The surface covered by the binder was a set of β-strands edged by loops, where exposed methionine, leucine and phenylalanine side chains lay among lysines and arginines. It belonged to an Ostreococcus protein containing an NADH:ubiquinone oxidoreductase intermediate-associated protein 30 domain. All structures and effects described here were computed, and none was measured.

Target sequence: MEYFDGPGGMLARIVPGREKPTVRAPEVRGDVVFDFGEMSAEAFAATFNALNDVVMGGASDAAATLTKDGFARLAGETEDVRGGFASVKSRDFDRALDLSAYEGLKLTVRGDGKTYKCILYDTNDSFNVAFHQTFVAPRDVTEVKLKFSDFVPVKRGRGVATNDAEYRKTNGGKIVAMQFMLSKFAYGMEEKNAGYAPGPFEFELKRVEAYR

Starting sequence of the 64-residue helical minibinder: MTMKEKLVEAAKLLLDIGDDDAASEIIEILQNYEKGYIDDSYAEELSKDIVVEAMKQYAKEKKQ

Predicted starting complex, target first:
Amino acid sequence: MEYFDGPGGMLARIVPGREKPTVRAPEVRGDVVFDFGEMSAEAFAATFNALNDVVMGGASDAAATLTKDGFARLAGETEDVRGGFASVKSRDFDRALDLSAYEGLKLTVRGDGKTYKCILYDTNDSFNVAFHQTFVAPRDVTEVKLKFSDFVPVKRGRGVATNDAEYRKTNGGKIVAMQFMLSKFAYGMEEKNAGYAPGPFEFELKRVEAYR
Amino acid sequence: MTMKEKLVEAAKLLLDIGDDDAASEIIEILQNYEKGYIDDSYAEELSKDIVVEAMKQYAKEKKQ
């Protein structure tokens, strides 16, 4: 029997070579999910991973680091020609966060004025729907609210139609990972991200909070 | 080809067609493979399904 993201969490530990790494889920205190000003460099590296195309010989060059003033920083350069993206993604949490008592996420951000997206995962199965919402990263430190009901279900590079058997919405009640991404596409290859521009980019995140 | 080379080629294909979401998934698979969490068979299974679905979507977009 092989583990994916469903029943038999015990069985996943029995099947070597088919594991998904996890990290200790954040403890939500005072509505704060992540406070990067309180996170050590070691905890950040254990929790978040840069996913960018430089590793694959692409022209995008992105790094995810903690700044001295307490921001998680994703910065580098993307190209138009090769589809170029950059992202930082949490590892799967060892338990799902339940934020269903809240209306959404509040991000304290600073950036370059481009449009980024937040992606929420409610399963560790890579063949499943994820939930996307775009936001502008203003140049001044700004609080951006992402209402859970505004997240769009996306699978394999396309939005999931309301009459699809896999259609579902999130209420924040099951969050197993988070990702922040600069991409040419908002909700799959059919919807371009009008706030994308190739070249230098910079996105900084001070806090992820839940709001009512 | 080695599994790493297969995954790199898959990521390059997805970047060339502009499927940033699928490319990001392949890059995560590669990182987990290199750290020993997943083996060749599972990495190939995961990446093949991602590429097949992305190419189907790409073909639809070229038709307009």

The first variant carried p.Glu53Asp in helix 4, where the glutamate only grazed target Arg156. The change was predicted to help binding. Aspartate formed a salt bridge with that arginine, probably because the shorter side chain placed the same charge more suitably. This variant became the working design.

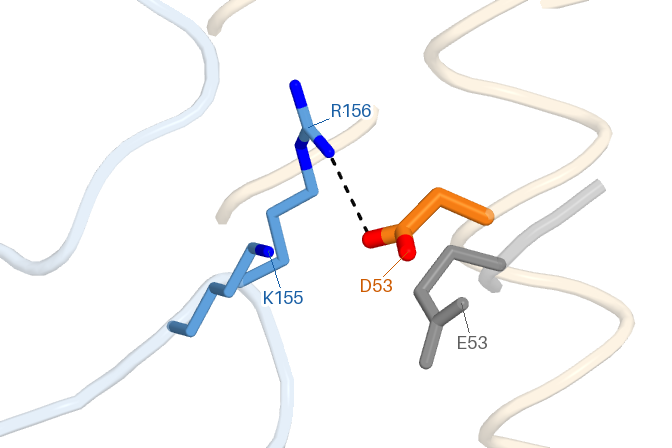
The p.Glu53Asp site, with the old side chain in gray, the new one in orange, and target Lys155 and Arg156 in blue. The close-ups each come from a single predicted structure, whose polar contacts are dashed; only those that persist from model to model count as bonds in the text.

The mutation p.Asp19Asn neutralized a loop residue that lay against target Arg156 and Met189 and hydrogen-bonded to the Gly157 backbone. Following it, the modelled complex showed improved binding. Asparagine kept the Met189 contact and bonded to the Arg156 backbone instead. An amide can donate hydrogen bonds as well as accept them, which may have suited this loop. The mutation was carried forward.

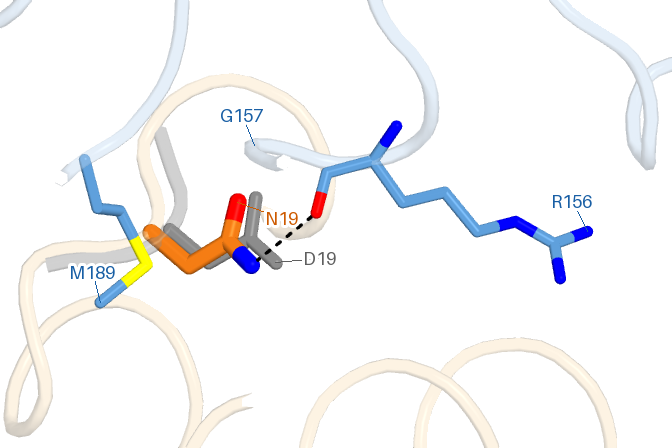
The p.Asp19Asn site with target Arg156, Gly157 and Met189.

In helix 1, p.Asp16Glu lengthened a side chain that rested on target Arg82 and formed a salt bridge with it. The new sequence was predicted to bind about as tightly as the working design and was not kept. Glutamate made little contact with the arginine, suggesting that the bridge had contributed little.

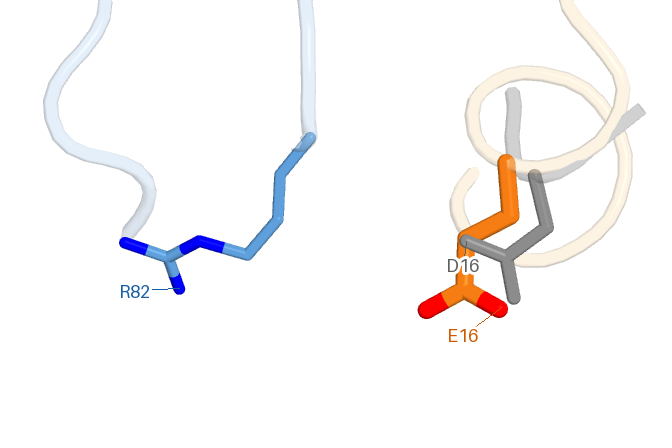
The p.Asp16Glu site with target Arg82.

The mutation p.Asp20Gly removed a helix 2 side chain that lay against target Phe85 and Ser183 and hydrogen-bonded to Ser183 and the Lys184 backbone. The variant's computed affinity was far lower, and it was discarded. Glycine only brushed target Phe85, Met181 and Phe185, and the binder shifted. Loss of the aspartate's hydrogen bonds and packing was the likely cause, perhaps compounded by glycine's flexibility.

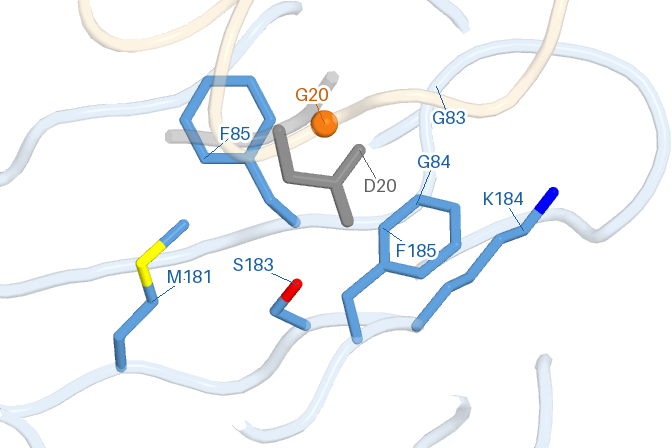
The p.Asp20Gly site with target residues including Phe85, Ser183 and Lys184.

Next door, p.Asn19Trp replaced the asparagine that touched target Met189 and bonded to the Arg156 backbone. The change was predicted to hurt binding severely, so asparagine stayed. Tryptophan lay against target Phe185 and Met189, but the backbone bond disappeared, the binder moved, and its Asp20 lost the bond to target Ser183. The large ring apparently could not fit without disturbing its polar neighbours.

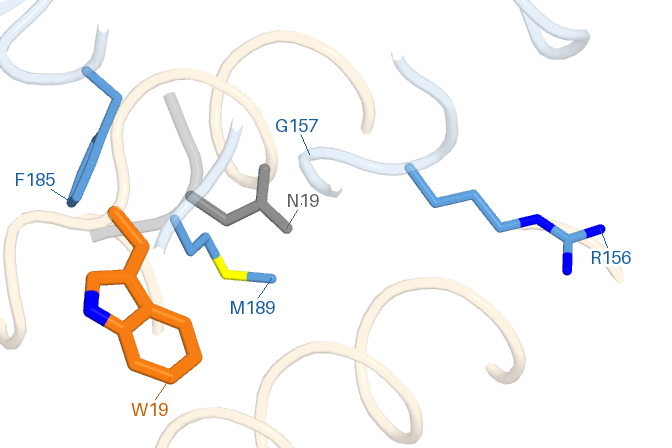
The p.Asn19Trp site with target Arg156, Gly157, Phe185 and Met189.

With p.Asp20Ser, a small hydroxyl group replaced the carboxylate that bonded to target Ser183 and the Lys184 backbone. The modelled complex showed impaired binding, and the variant was dropped. Serine still touched target Phe85 but bonded to the Gly83 backbone instead. These contacts may explain why it cost less than glycine while still falling short of aspartate.

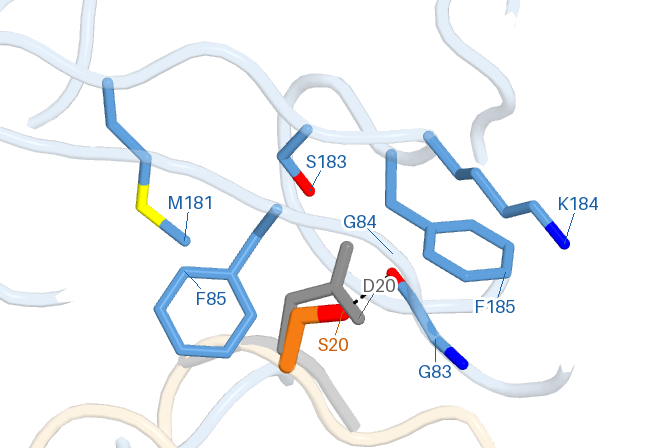
The p.Asp20Ser site with target residues including Gly83, Phe85, Ser183 and Lys184.

The mutation p.Asp16Lys reversed the charge of the residue paired with target Arg82. This sequence was expected to bind with essentially unchanged tightness and was not adopted. Lysine scarcely met the arginine. Together with the glutamate variant, this implied a dispensable salt bridge, as is common where water competes for both charges.

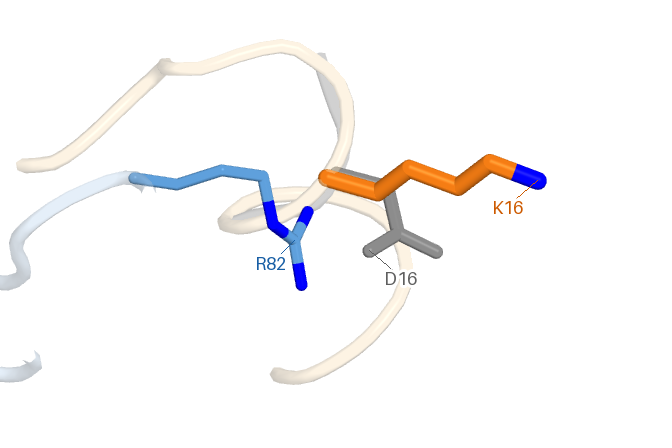
The p.Asp16Lys site with target Arg82.

In helix 3, p.Leu46Ala trimmed a leucine that leaned on target Phe127. Predicted affinity was lower than that of the working design, which kept its leucine. Alanine made no lasting target contact, and binder Tyr37 also lost its packing against target Glu19. The larger hydrophobic side chain probably helped to seat this part of the binder.

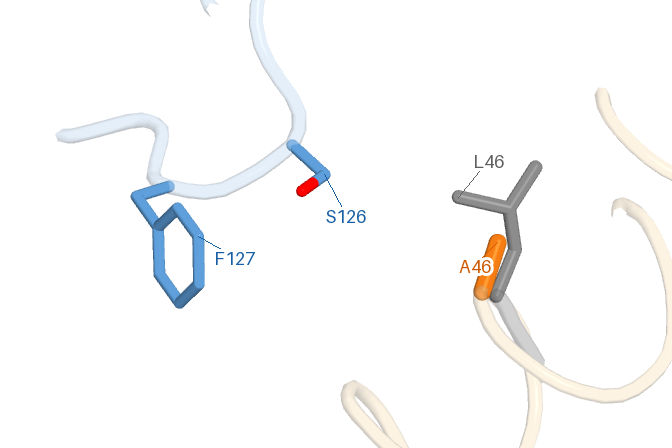
The p.Leu46Ala site with target Ser126 and Phe127.

The loop mutation p.Ile38Leu moved the branch point of a side chain resting on target Arg18. The change was roughly neutral for predicted binding and was not retained. Leucine only skimmed target Gly17 and Glu19, while binder Tyr37 gained a main-chain hydrogen bond with target Arg18. That gain may have offset the lost packing.

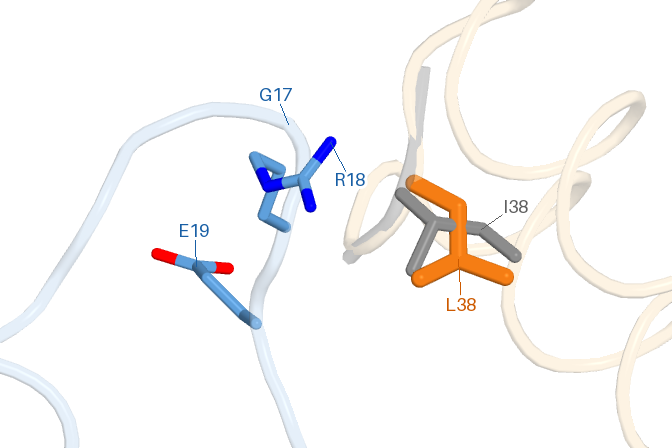
The p.Ile38Leu site with target Gly17, Arg18 and Glu19.

In helix 4, p.Ile50Phe put an aromatic ring where isoleucine touched target Phe127 and Arg156. The resulting complex showed improved binding in the prediction and became the working design. Phenylalanine kept both partners, and its flat face plausibly fitted the neighbouring ring and guanidinium group better. Other contacts rearranged too: binder Ile17 reached target Met189, and target Arg156 gained contact with binder Ala22 while losing its salt bridge to binder Glu25.

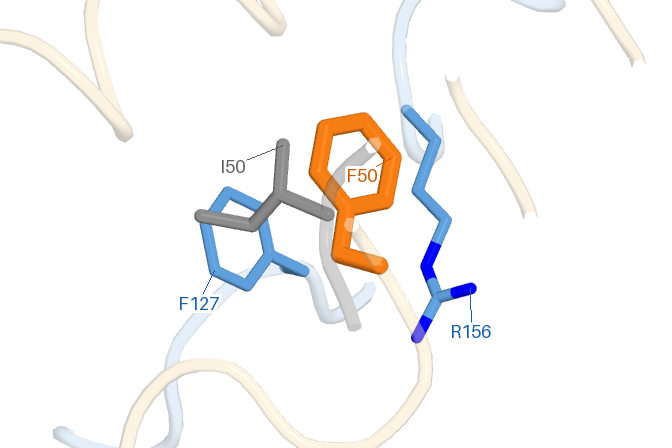
The p.Ile50Phe site with target Phe127 and Arg156.

The mutation p.Gly18Met added a long side chain to a loop residue that lightly touched target Phe185 and Met189. This sequence was predicted to bind far more loosely and was set aside. Methionine settled against target Arg82 and Phe185, but binder Ala11 lost contact with target Met56, as did binder Ile27 with target Leu51 and Asn52. The added bulk may have displaced the helices, or the turn may have needed glycine's backbone freedom.

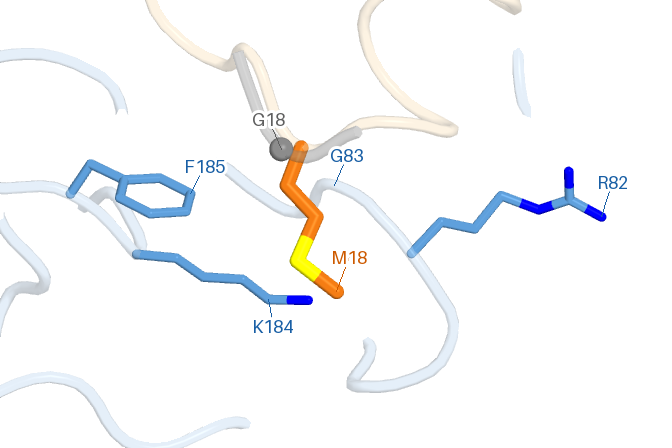
The p.Gly18Met site with target Arg82, Gly83, Lys184 and Phe185.

In helix 4, p.Gln57Val replaced a glutamine that hydrogen-bonded to the backbone of target Arg156. The change was computed to be about neutral for binding, and glutamine stayed. Valine had no persistent target contact. Either the bond mattered little or new contacts, such as binder Ala22 against target Phe127, compensated.

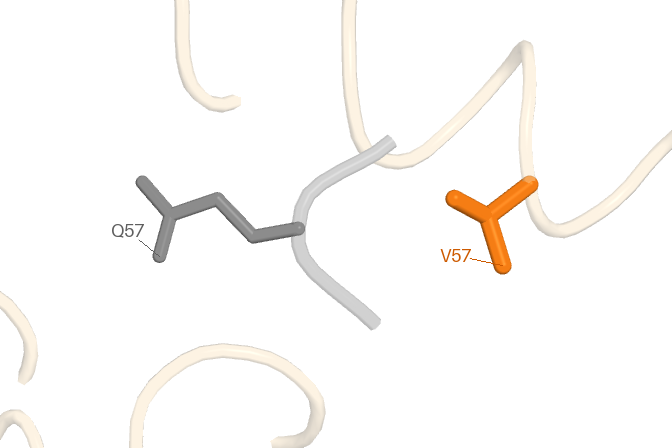
The p.Gln57Val site, with the old binder laid onto the new pose and no target residue near enough to be drawn.

The helix 2 mutation p.Glu28Asp shortened a residue that lay against target Leu51 and Lys89 and formed a salt bridge with the lysine. The modelled complex showed essentially unchanged binding, and the working design stood. Aspartate preserved the bridge and the Leu51 contact, so either length of acid seemed adequate.

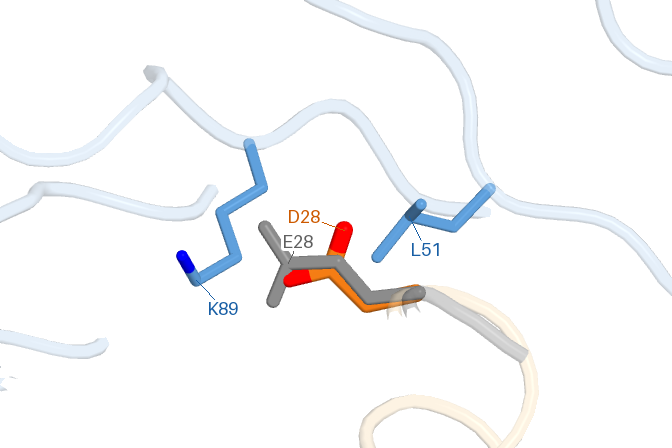
The p.Glu28Asp site with target Leu51 and Lys89.

The mutation p.Lys48Tyr replaced a loop lysine that formed a salt bridge with target Asp125, bonded to the Ser126 backbone and sat near the like charge of Arg156. The sequence was predicted to bind more loosely and was not kept. Tyrosine found no stable partner, and binder Asp49 lost its bridge to target Arg156. The lysine's attractions had presumably outweighed the repulsion.

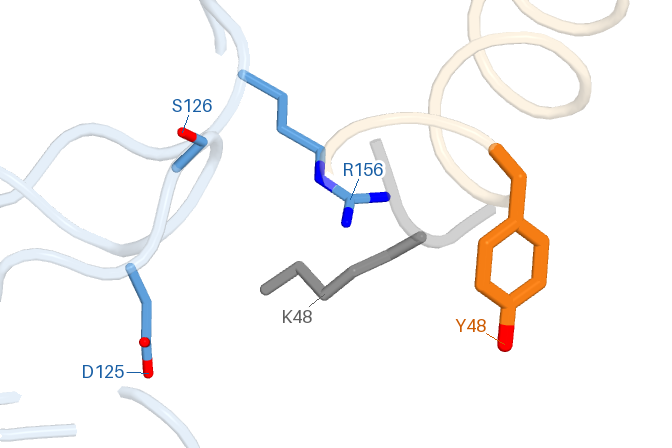
The p.Lys48Tyr site with target Asp125, Ser126 and Arg156.

With p.Ile38Thr, a smaller, polar residue replaced an isoleucine that by then only brushed target Gly17, Arg18 and Glu19. The variant's expected affinity was lower, so isoleucine remained. Threonine grazed target Glu19, and binder Tyr37 lost its main-chain hydrogen bonds with target Arg18 and Glu19. Since leucine had been tolerated, hydrophobic bulk here probably held the loop in shape for backbone pairing.

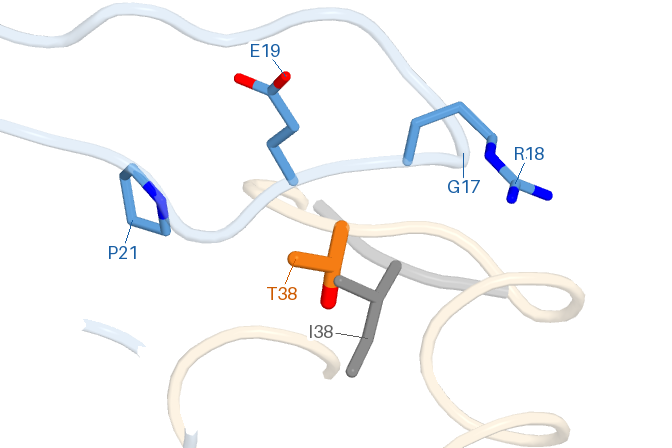
The p.Ile38Thr site with target Gly17, Arg18, Glu19 and Pro21.

The mutation p.Phe50Asp exchanged the ring lying against target Phe127 and Arg156 for a carboxylate. The change was predicted to hurt binding and was not adopted. Aspartate still touched Phe127 and formed a salt bridge with Arg156, but binder Lys48 lost its bridge to target Asp125. Taken with the isoleucine comparison, this suggested that a broad nonpolar surface was worth more here than a complementary charge.

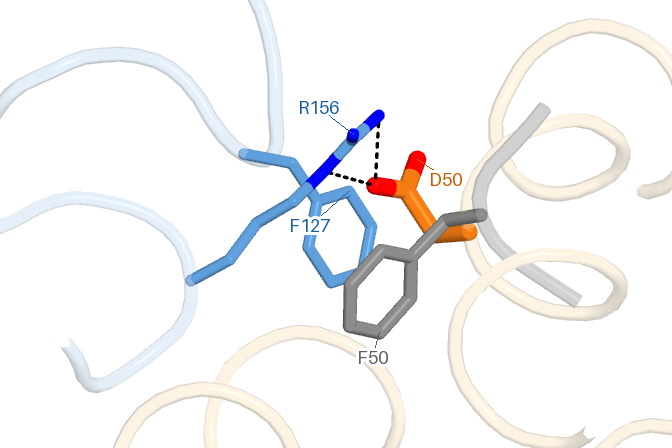
The p.Phe50Asp site with target Phe127 and Arg156.

The best design thus combined p.Glu53Asp, p.Asp19Asn and p.Ile50Phe. Its predicted binding was far better than that of the starting design, and its interface was modelled with confidence.

Final sequence: MTMKEKLVEAAKLLLDIGNDDAASEIIEILQNYEKGYIDDSYAEELSKDFVVDAMKQYAKEKKQ

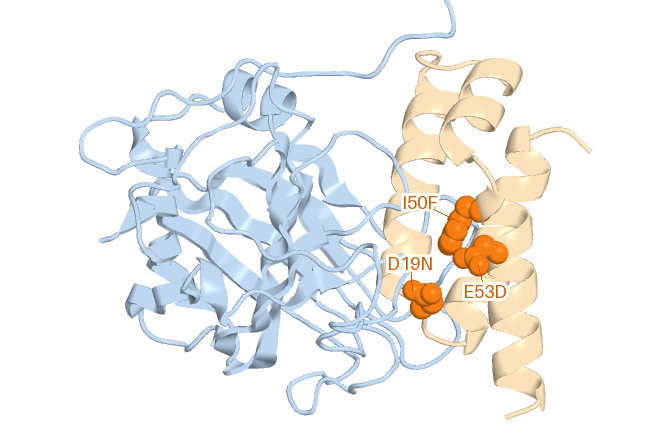
The whole final complex, with the target in pale blue, the binder in pale orange, and the side chains changed by p.Asp19Asn, p.Ile50Phe and p.Glu53Asp as orange spheres.

The predictions favored a binder with a compact turn leading into helix 2: Gly18 with no side chain, Asn19 with an amide for the target backbone, and Asp20 with a carboxylate for target Ser183 and the Lys184 backbone. Around target Phe127 and Arg156, they favored an aromatic ring at binder position 50 and a short acid at 53, supported by hydrophobic Leu46 and by Lys48 reaching target Asp125. A large aliphatic residue at binder position 38 appeared to sustain the backbone pairing of its neighbour Tyr37. Binder Leu15 and Ile27 covered target Met56 and Phe85, although neither was varied, while binder positions 16, 28 and 57 tolerated the substitutions tried. The changes to avoid were bulk at 18 or 19, smaller side chains at 20 or 46, loss of the lysine at 48, and small polar residues at 38 or 50.